Designing a minibinder against a gammaproteobacterial ABC transporter substrate-binding protein

Target, an ABC transporter substrate-binding protein: AEPLTATLSRIAPVQSIALYEPGSDLWQRLHEATLTVAGLVNKTAEARELLARLDSDLAQMKATLPANIPPLLVVQFIDERHVRVFGRDSLFEAVMQRLGLRNAWTVQTNAWGFSVASIEQFLAFPEARLVVVDPIPVGVNERLQEPGLWQ

Starting binder: SLGQPKVIKQYKETIAKMIRTFDKIEALRAKQKAKGNKDPKIAKQINALTKELNKNIQRAKELVLKMFTLLVLEMRQILSLFKKFIIN

Co-folded model of the target and the binder:
């Protein structure tokens, strides 16, 4: 990264944007970064509208969020028996924290914010609510559950 | 969500083009300096490569904006997913 930055600086000004610093507000950083980049290509108005819709969705969700939501287990199927489980460093975790939702998966995740786990490991979380991220591999739904139930 | 790996690949390819084009410009500048900055054929080549470089720089900026746009849209999709699951 540092050698690439030095090479690129000889070509044009380089601005580094740090989005995922610990202890920082990801939502504020995303706002600032998106507006900064949009300004570089003269698309600030489009960026403001995009961010405003995000903010509107968040506010509406906060206003309608019921009490007593169980911890969530957010998964994406890799195959019939294996999933990516999204945890500490994931975008899903950032959204859950902003909404005050609990993540059932507390184990350290990789740099992309997930762990690979088997379906049997879900049995350790009987109180957690399963949230399935699309796309779902062919064959996973038909035997066990309807697609709409997972949404 | 599925578009981000493709955009990242396009960004990396654009960066590689920028570096290659810049190296060509640097070599031509050295050659022109050795000729006292007087060869119009070399000046024309540098101008063409400079236009190509600037086009790729702009493309790289647009790809970064696309990456952030896709990220914001994914966050909206996550909110929509949670809304449907929790509210319904």
């Amino acid at each position: 990264a540092e050698p690439l930055t030095a090479t690129l600086s000889r070509i044009a000004p380089v601005q580094s944007i740090a989005l995922y610093e610990p202890g920082s507000d990801l939502w504020q950083r995303l706002h600032e970064a998106t507006l900064t980049v949009a300004g570089l290509v003269n698309k600030t108005a489009e960026a403001r509208e995009l961010l405003a819709r995000l903010d509107s969705d968040l506010a509406q969700m906060k206003a309608t969020l019921p009490a007593n939501i169980p911890p969530l287990l957010v998964v994406q199927f890799i195959d019939e028996r294996h999933v990516r489980v999204f945890g500490r460093d994931s975008l899903f975790e950032a959204v859950m924290q902003r909404l005050g939702l609990r993540n059932a998966w507390t184990v350290q995740t990789n740099a992309w914010g997930f762990s690979v786990a088997s379906i049997e490991q879900f049995l350790a979380f009987p109180e957690a609510r399963l949230v399935v991220v699309d796309p779902i591999p062919v064959g996973v739904n038909e035997r066990l559950q309807e697609p709409g139930l997972w949404q | 969500s599925l578009g981000q790996p493709k955009v990242i690949k396009q960004y990396k390819e654009t960066i590689a083009k920028m570096i290659r084009t810049f190296d060509k410009i640097e070599a031509l500048r050295a050659k022109q300096k050795a000729k006292g900055n007087k060869d119009p054929k070399i000046a024309k080549q540098i101008n063409a490569l400079t236009k190509e470089l600037n086009k790729n720089i702009q493309r790289a900026k647009e790809l970064v904006l696309k990456m952030f746009t896709l990220l914001v849209l994914e966050m909206r999709q996550i909110l929509s997913l949670f809304k449907k699951f929790i509210i319904n």

All structures and effects on binding below were predicted by computer rather than measured.

Round 1 made the binder substitutions F22W, L71R, L81A and I87L. In the target, Phe22 had touched Arg10 and Ile11; Leu71, Leu30 and Leu91; Leu81, Val131; and Ile87, Thr64. Predicted binding was reduced, and the starting design remained the template. The variant could not be placed reliably, leaving the cause unclear.

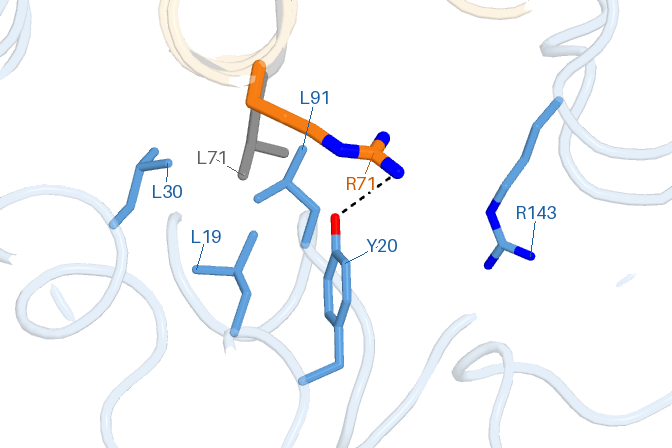
L71R near target Tyr20, Leu30 and Leu91, with the old side chain gray, the new one orange and target residues blue. Only one of the repeated predictions is pictured each time, with dashes for its possible hydrogen bonds; the text follows the consensus of the predictions, so the two can differ.

Round 2 tried I19A and F85L, where the old side chains met target Thr7 and Leu8, and Val131, respectively. The calculation disfavored the pair. No dependable complex emerged, though both substitutions shrank hydrophobic side chains and may have weakened packing.

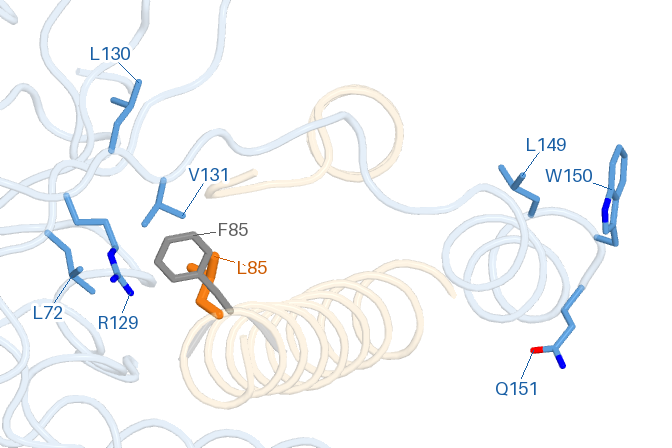
F85L beside target Arg129, Leu130 and Val131.

Round 3 combined F68L, L71K, F85Y and I86V. On the target, Phe68 had covered Leu19, Leu30, Ala33 and Val37, while Ile86 met Leu65, Pro66, Ile69 and Leu101. Binder Leu71 and Phe85 sat as before. Predicted binding improved, making this the template. Lys71 kept the leucine's contacts and hydrogen-bonded to target Tyr20, while Tyr85 hydrogen-bonded to the backbone of target Val132. The smaller Leu68 retained target Ala33 and Val37, and Val86 reached target Leu72. Adding polar tips while preserving nonpolar packing may have helped, but no substitution was isolated.

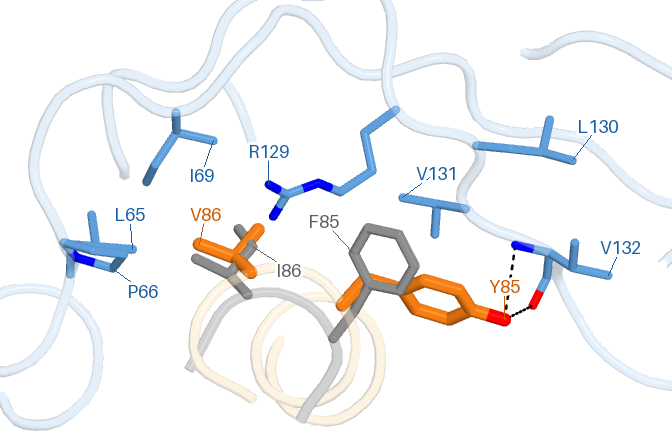
I86V and F85Y with target Pro66, Ile69, Val131 and Val132.

Round 4 introduced I19M, L65D, V72L and Y85A. The old residues had touched, in order, target Thr7; Val37, Ala38 and Lys43; Leu30, Leu50, Leu51 and Leu54; and the strand around Val131. The variant was predicted to bind more weakly. The binder shifted, with Met19 meeting target Leu8 and Leu72 meeting target Thr34 and Leu50. Asp65 formed a salt bridge with target Lys43, which apparently could not offset the lost packing and the missing tyrosine hydrogen bond.

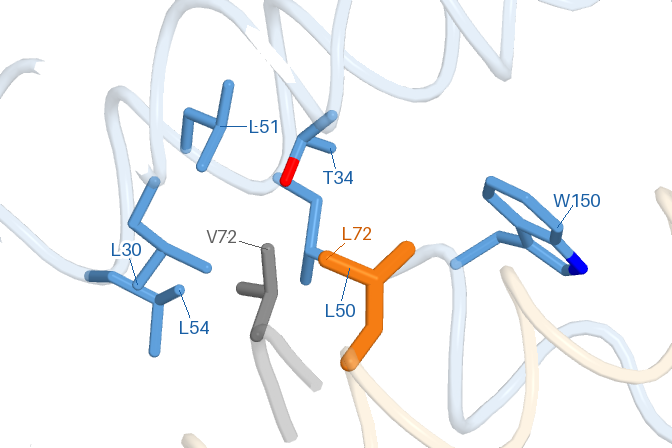
V72L among target Leu30, Thr34, Leu50, Leu51 and Leu54.

Round 5 paired L65D with I57V, R76Q and Y85S. Ile57 had grazed target Ile11 and Ala12, and Arg76 had formed a salt bridge with target Asp57, despite lying near target Arg53. These changes were predicted to impair binding. The binder shifted again, Gln76 lost the salt bridge, and Ser85 could not reach target Val132. As in round 4, an aspartate at 65 and a small residue at 85 came together, so either could be responsible.

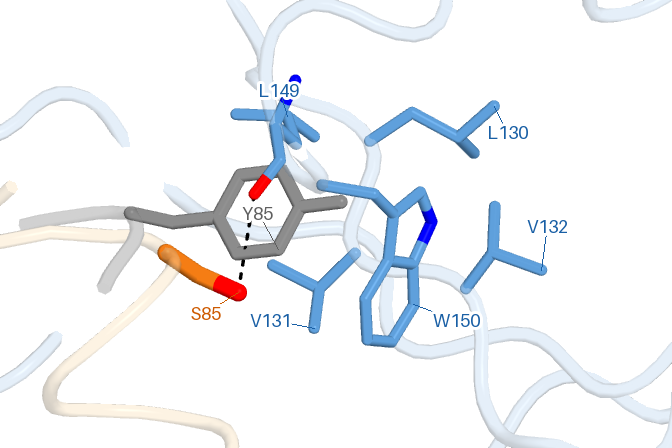
Y85S beside target Leu130, Val131 and Val132.

Round 6 tested V72I, within the target's leucine cluster, and V86I, against target Pro66, Ile69 and Leu72. Predicted binding was unchanged, so the template stayed. Ile72 added target Thr34, and Ile86 traded target Leu72 for Leu65 and Leu101. Both sites seemed to accommodate either branched side chain.

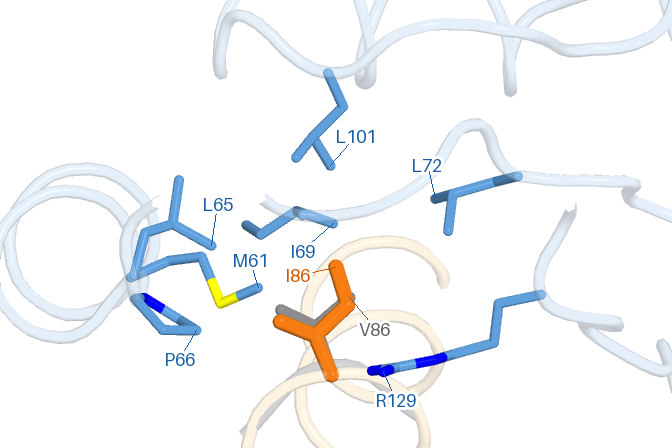
V86I near target Leu65, Pro66, Ile69, Leu72 and Leu101.

Round 7 made E62S and F82A. Glu62 had only brushed target Val41, whereas Phe82 sat among target Leu72, Val74, Phe92, Val95, Met96 and Val131. Predicted binding fell sharply. The complex could not be modelled with confidence, and emptying that hydrophobic pocket was the likelier cause.

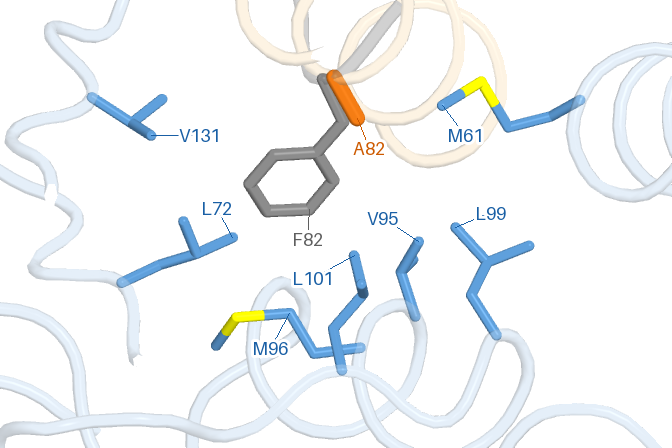
F82A amid target Leu72, Val95, Met96 and Val131.

Round 8 tried F22S and L73F, replacing residues that touched target Arg10 and Ile11, and Leu50, respectively. The calculation showed no clear preference, and the template was kept. Ser22 hydrogen-bonded to target Arg10, which also gained a salt bridge from binder Asp23, while Phe73 made no lasting contact. Polar interactions may have compensated for the lost packing.

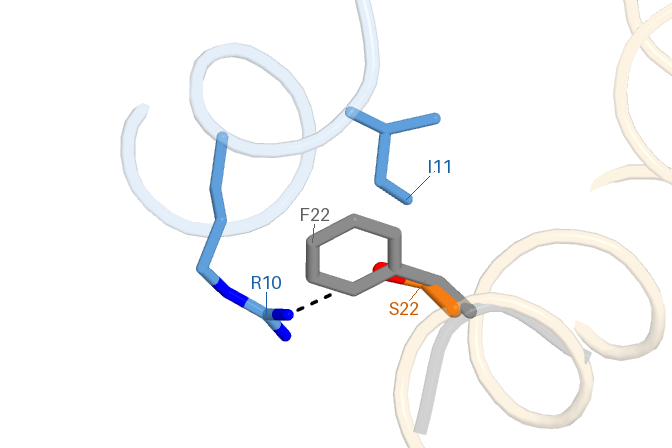
F22S with target Arg10 and Ile11.

Round 9 brought together E62D, L65A, M75D and L79N. Binder Glu62 and Leu65 lay near target Val41 and Val37, respectively. Met75 had touched target Trp27 and Leu30, and Leu79 target Asp57, Leu58, Val95 and Leu99. The variant was predicted to bind far more weakly. Its placement was uncertain, but burying charged or polar groups against such oily surfaces would probably be costly.

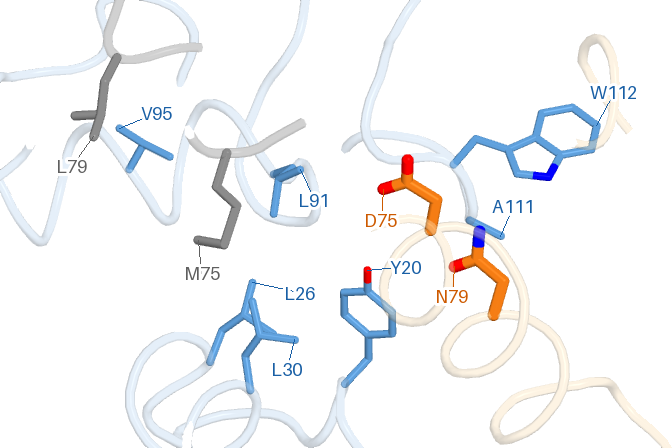
L79N and M75D, laid onto the earlier design's pose, near target Leu30, Leu91 and Val95.

Round 10 made P5E and A48K, at positions without stable target contacts, along with V86I and K71L, which replaced the lysine bonded to target Tyr20. Predicted binding was reduced. Leu71 still touched target Leu30 and Leu91 but could not hydrogen-bond. Because V86I had been tolerated in round 6 and the other sites stayed out of contact, losing the lysine was the leading suspect.

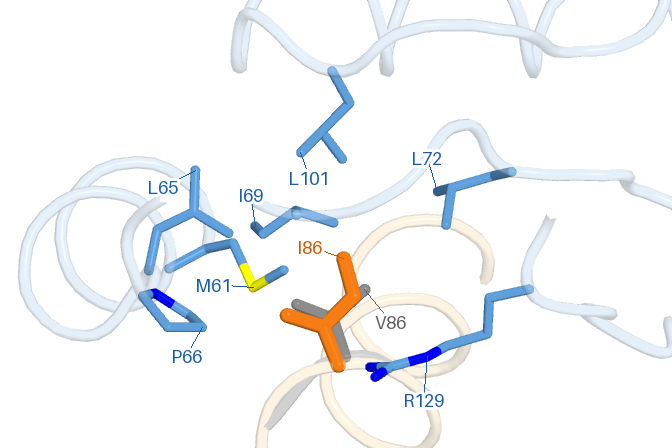
V86I with target Met61, Leu65, Pro66, Ile69 and Leu101.

Round 11 tested Q4M and I57W. Gln4 had no consistent partner, and Ile57 only skimmed target Ile11 and Ala12. The calculation strongly favored this pair, which entered the template. Trp57 rested against target Ala12, while Met4 remained out of contact. The large indole ring plausibly filled space that isoleucine had left open, although it was not tested alone.

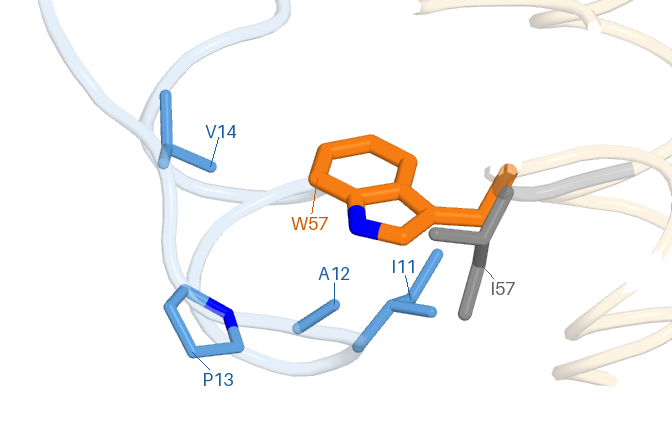
I57W beside target Ile11, Ala12, Pro13 and Val14.

Round 12 combined I15H, Q58K, L73F and Y85F. The old residues had met, in order, target Leu4 and Leu8; Leu40 and Val41, lightly; Leu50; and Arg129 through Val131. Predicted binding held level, and nothing was carried forward. His15, Lys58 and Phe73 made no persistent contacts, while Phe85 lay against target Val131 and Val132, suggesting that the ring mattered more than the hydroxyl. Binder Lys71 also lost its bond to target Tyr20, so that bond appeared dispensable here.

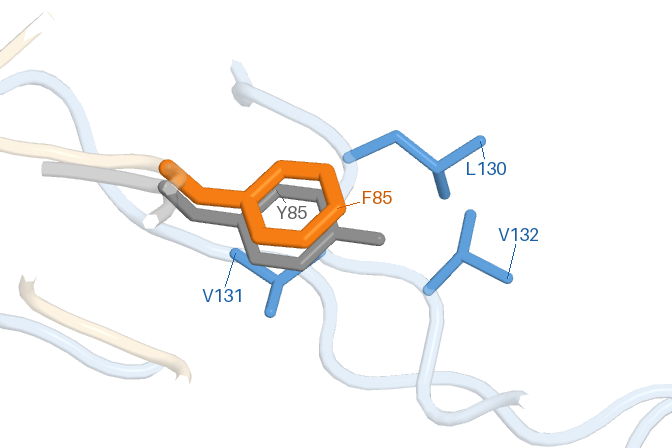
Y85F against target Leu130, Val131 and Val132.

Round 13 paired K71A with V86I. Lys71 had engaged target Tyr20 and Leu30, and Val86 target Pro66, Ile69 and Leu72. A large loss of binding was predicted. Ala71 retained only target Leu30, while Ile86 sat as in round 10. This again implicated the lysine, perhaps for its combination of length and a charged tip.

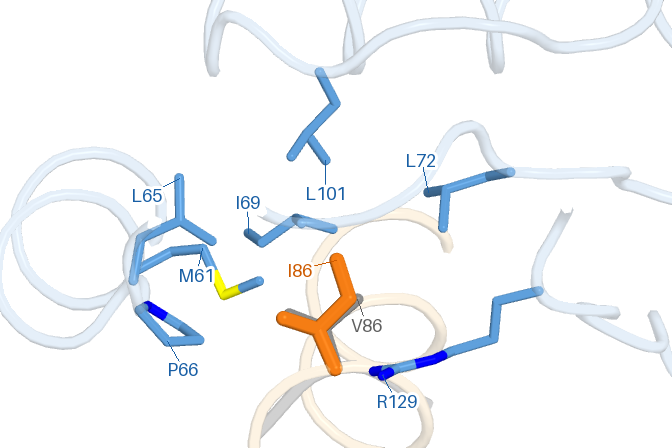
V86I among target Met61, Leu65, Pro66, Ile69 and Leu101.

Round 14 tried K61Q and I87V, whose predecessors touched target Leu40 and Thr64, respectively. Predicted binding was essentially unchanged, leaving the template in place. Gln61 made only glancing contacts, and Val87 met target Met61 and Thr64. Both positions seemed tolerant of modest changes.

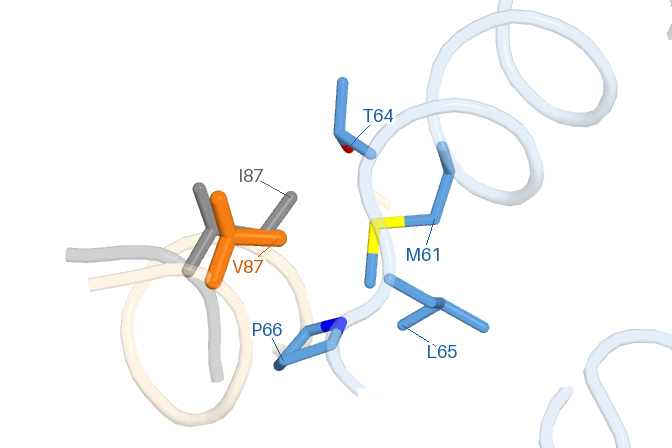
I87V near target Met61, Thr64, Leu65 and Pro66.

Round 15 made F22R and E74R. Phe22 had rested on target Arg10 and Ile11, and Glu74 on target Leu91. The variant was predicted to bind more tightly and became the template. Arg22 met target Leu4, and Arg74 kept target Leu91. Elsewhere, binder Ile8 gained target Leu19, and binder Tyr11 hydrogen-bonded to target Gln15. Neither arginine formed a salt bridge, so the gain may have come from these rearranged contacts along the binder's first helix.

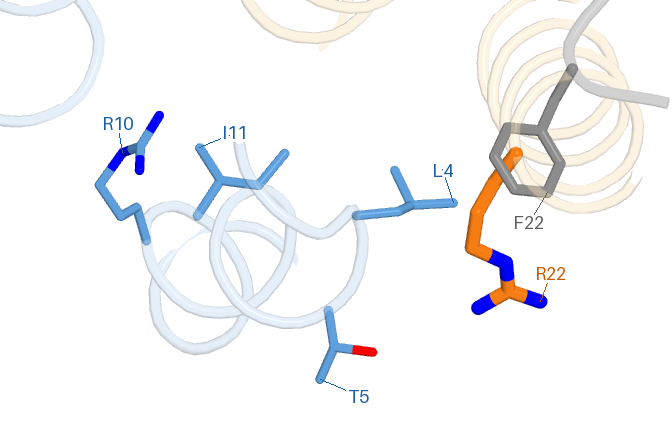
F22R with target Leu4, Thr5, Arg10 and Ile11.

Round 16 tested Y11V and L68F. Tyr11 had bonded to target Gln15, and Leu68 had touched target Ala18, Ala33 and Val37. The calculation disfavored the variant. Phe68 reached target Leu19 and Thr34, but Val11 lost the hydrogen bond, and binder Ile8, Met18 and Arg22 lost contacts. Either the missing tyrosine or the bulkier residue at 68 could have unsettled the first helix.

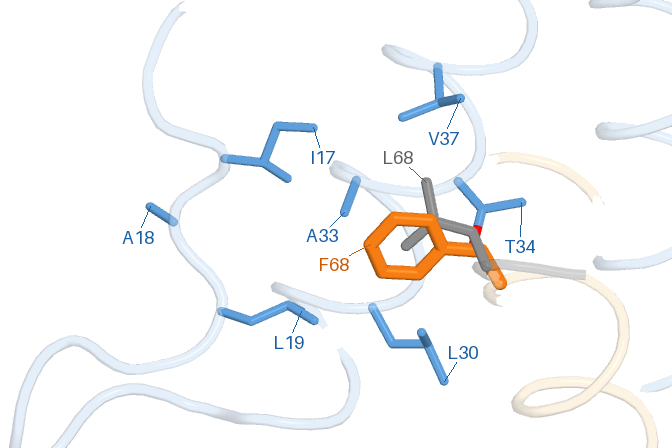
L68F among target Ala18, Leu19, Ala33, Thr34 and Val37.

Round 17 introduced K71I and F82K. Lys71 had lain along target Ile17, Ala18 and Leu30, and Phe82 had filled its hydrophobic pocket. These substitutions were predicted to impair binding severely. The binder adopted a different pose, with Ile71 against target Leu91, Phe92 and Val95, and Lys82 out of the pocket, grazing target Arg129. The cost of burying a charge probably contributed, as may the change at 71.

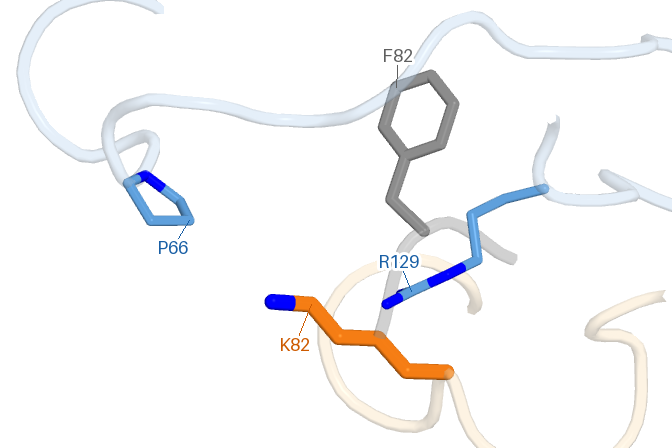
F82K, with the old binder laid onto the new pose, near target Pro66 and Arg129.

The best design came from round 15, carrying Q4M, F22R, I57W, F68L, L71K, E74R, F85Y and I86V. It had a confidently modelled interface and was predicted to bind far more tightly than the start.

Final binder: SLGMPKVIKQYKETIAKMIRTRDKIEALRAKQKAKGNKDPKIAKQINALTKELNKNWQRAKELVLKMLTLKVLRMRQILSLFKKYVIN

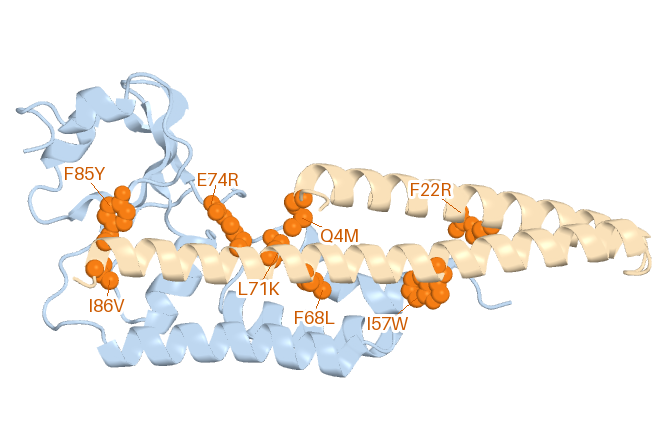
The final complex, with the target pale blue, the binder pale orange and side chains that differ from the start as orange spheres.

For this target, the predictions favored a hydrophobic face on the binder's second helix: Leu65, Leu68, valine or isoleucine at 72 and 86, Met75, Leu79 and especially Phe82 in the pocket around target Val95. They also favored tryptophan at binder position 57, lysine at 71 and an aromatic ring at 85. Binder Arg76 and Tyr11 supplied polar links to target Asp57 and Gln15, and arginines at 22 and 74 were favored together. The calculations argued against shrinking or charging the hydrophobic core, putting aspartate at 65, truncating 85 or replacing binder Lys71 with a nonpolar residue. Because substitutions always came in groups, each of these preferences remains an inference.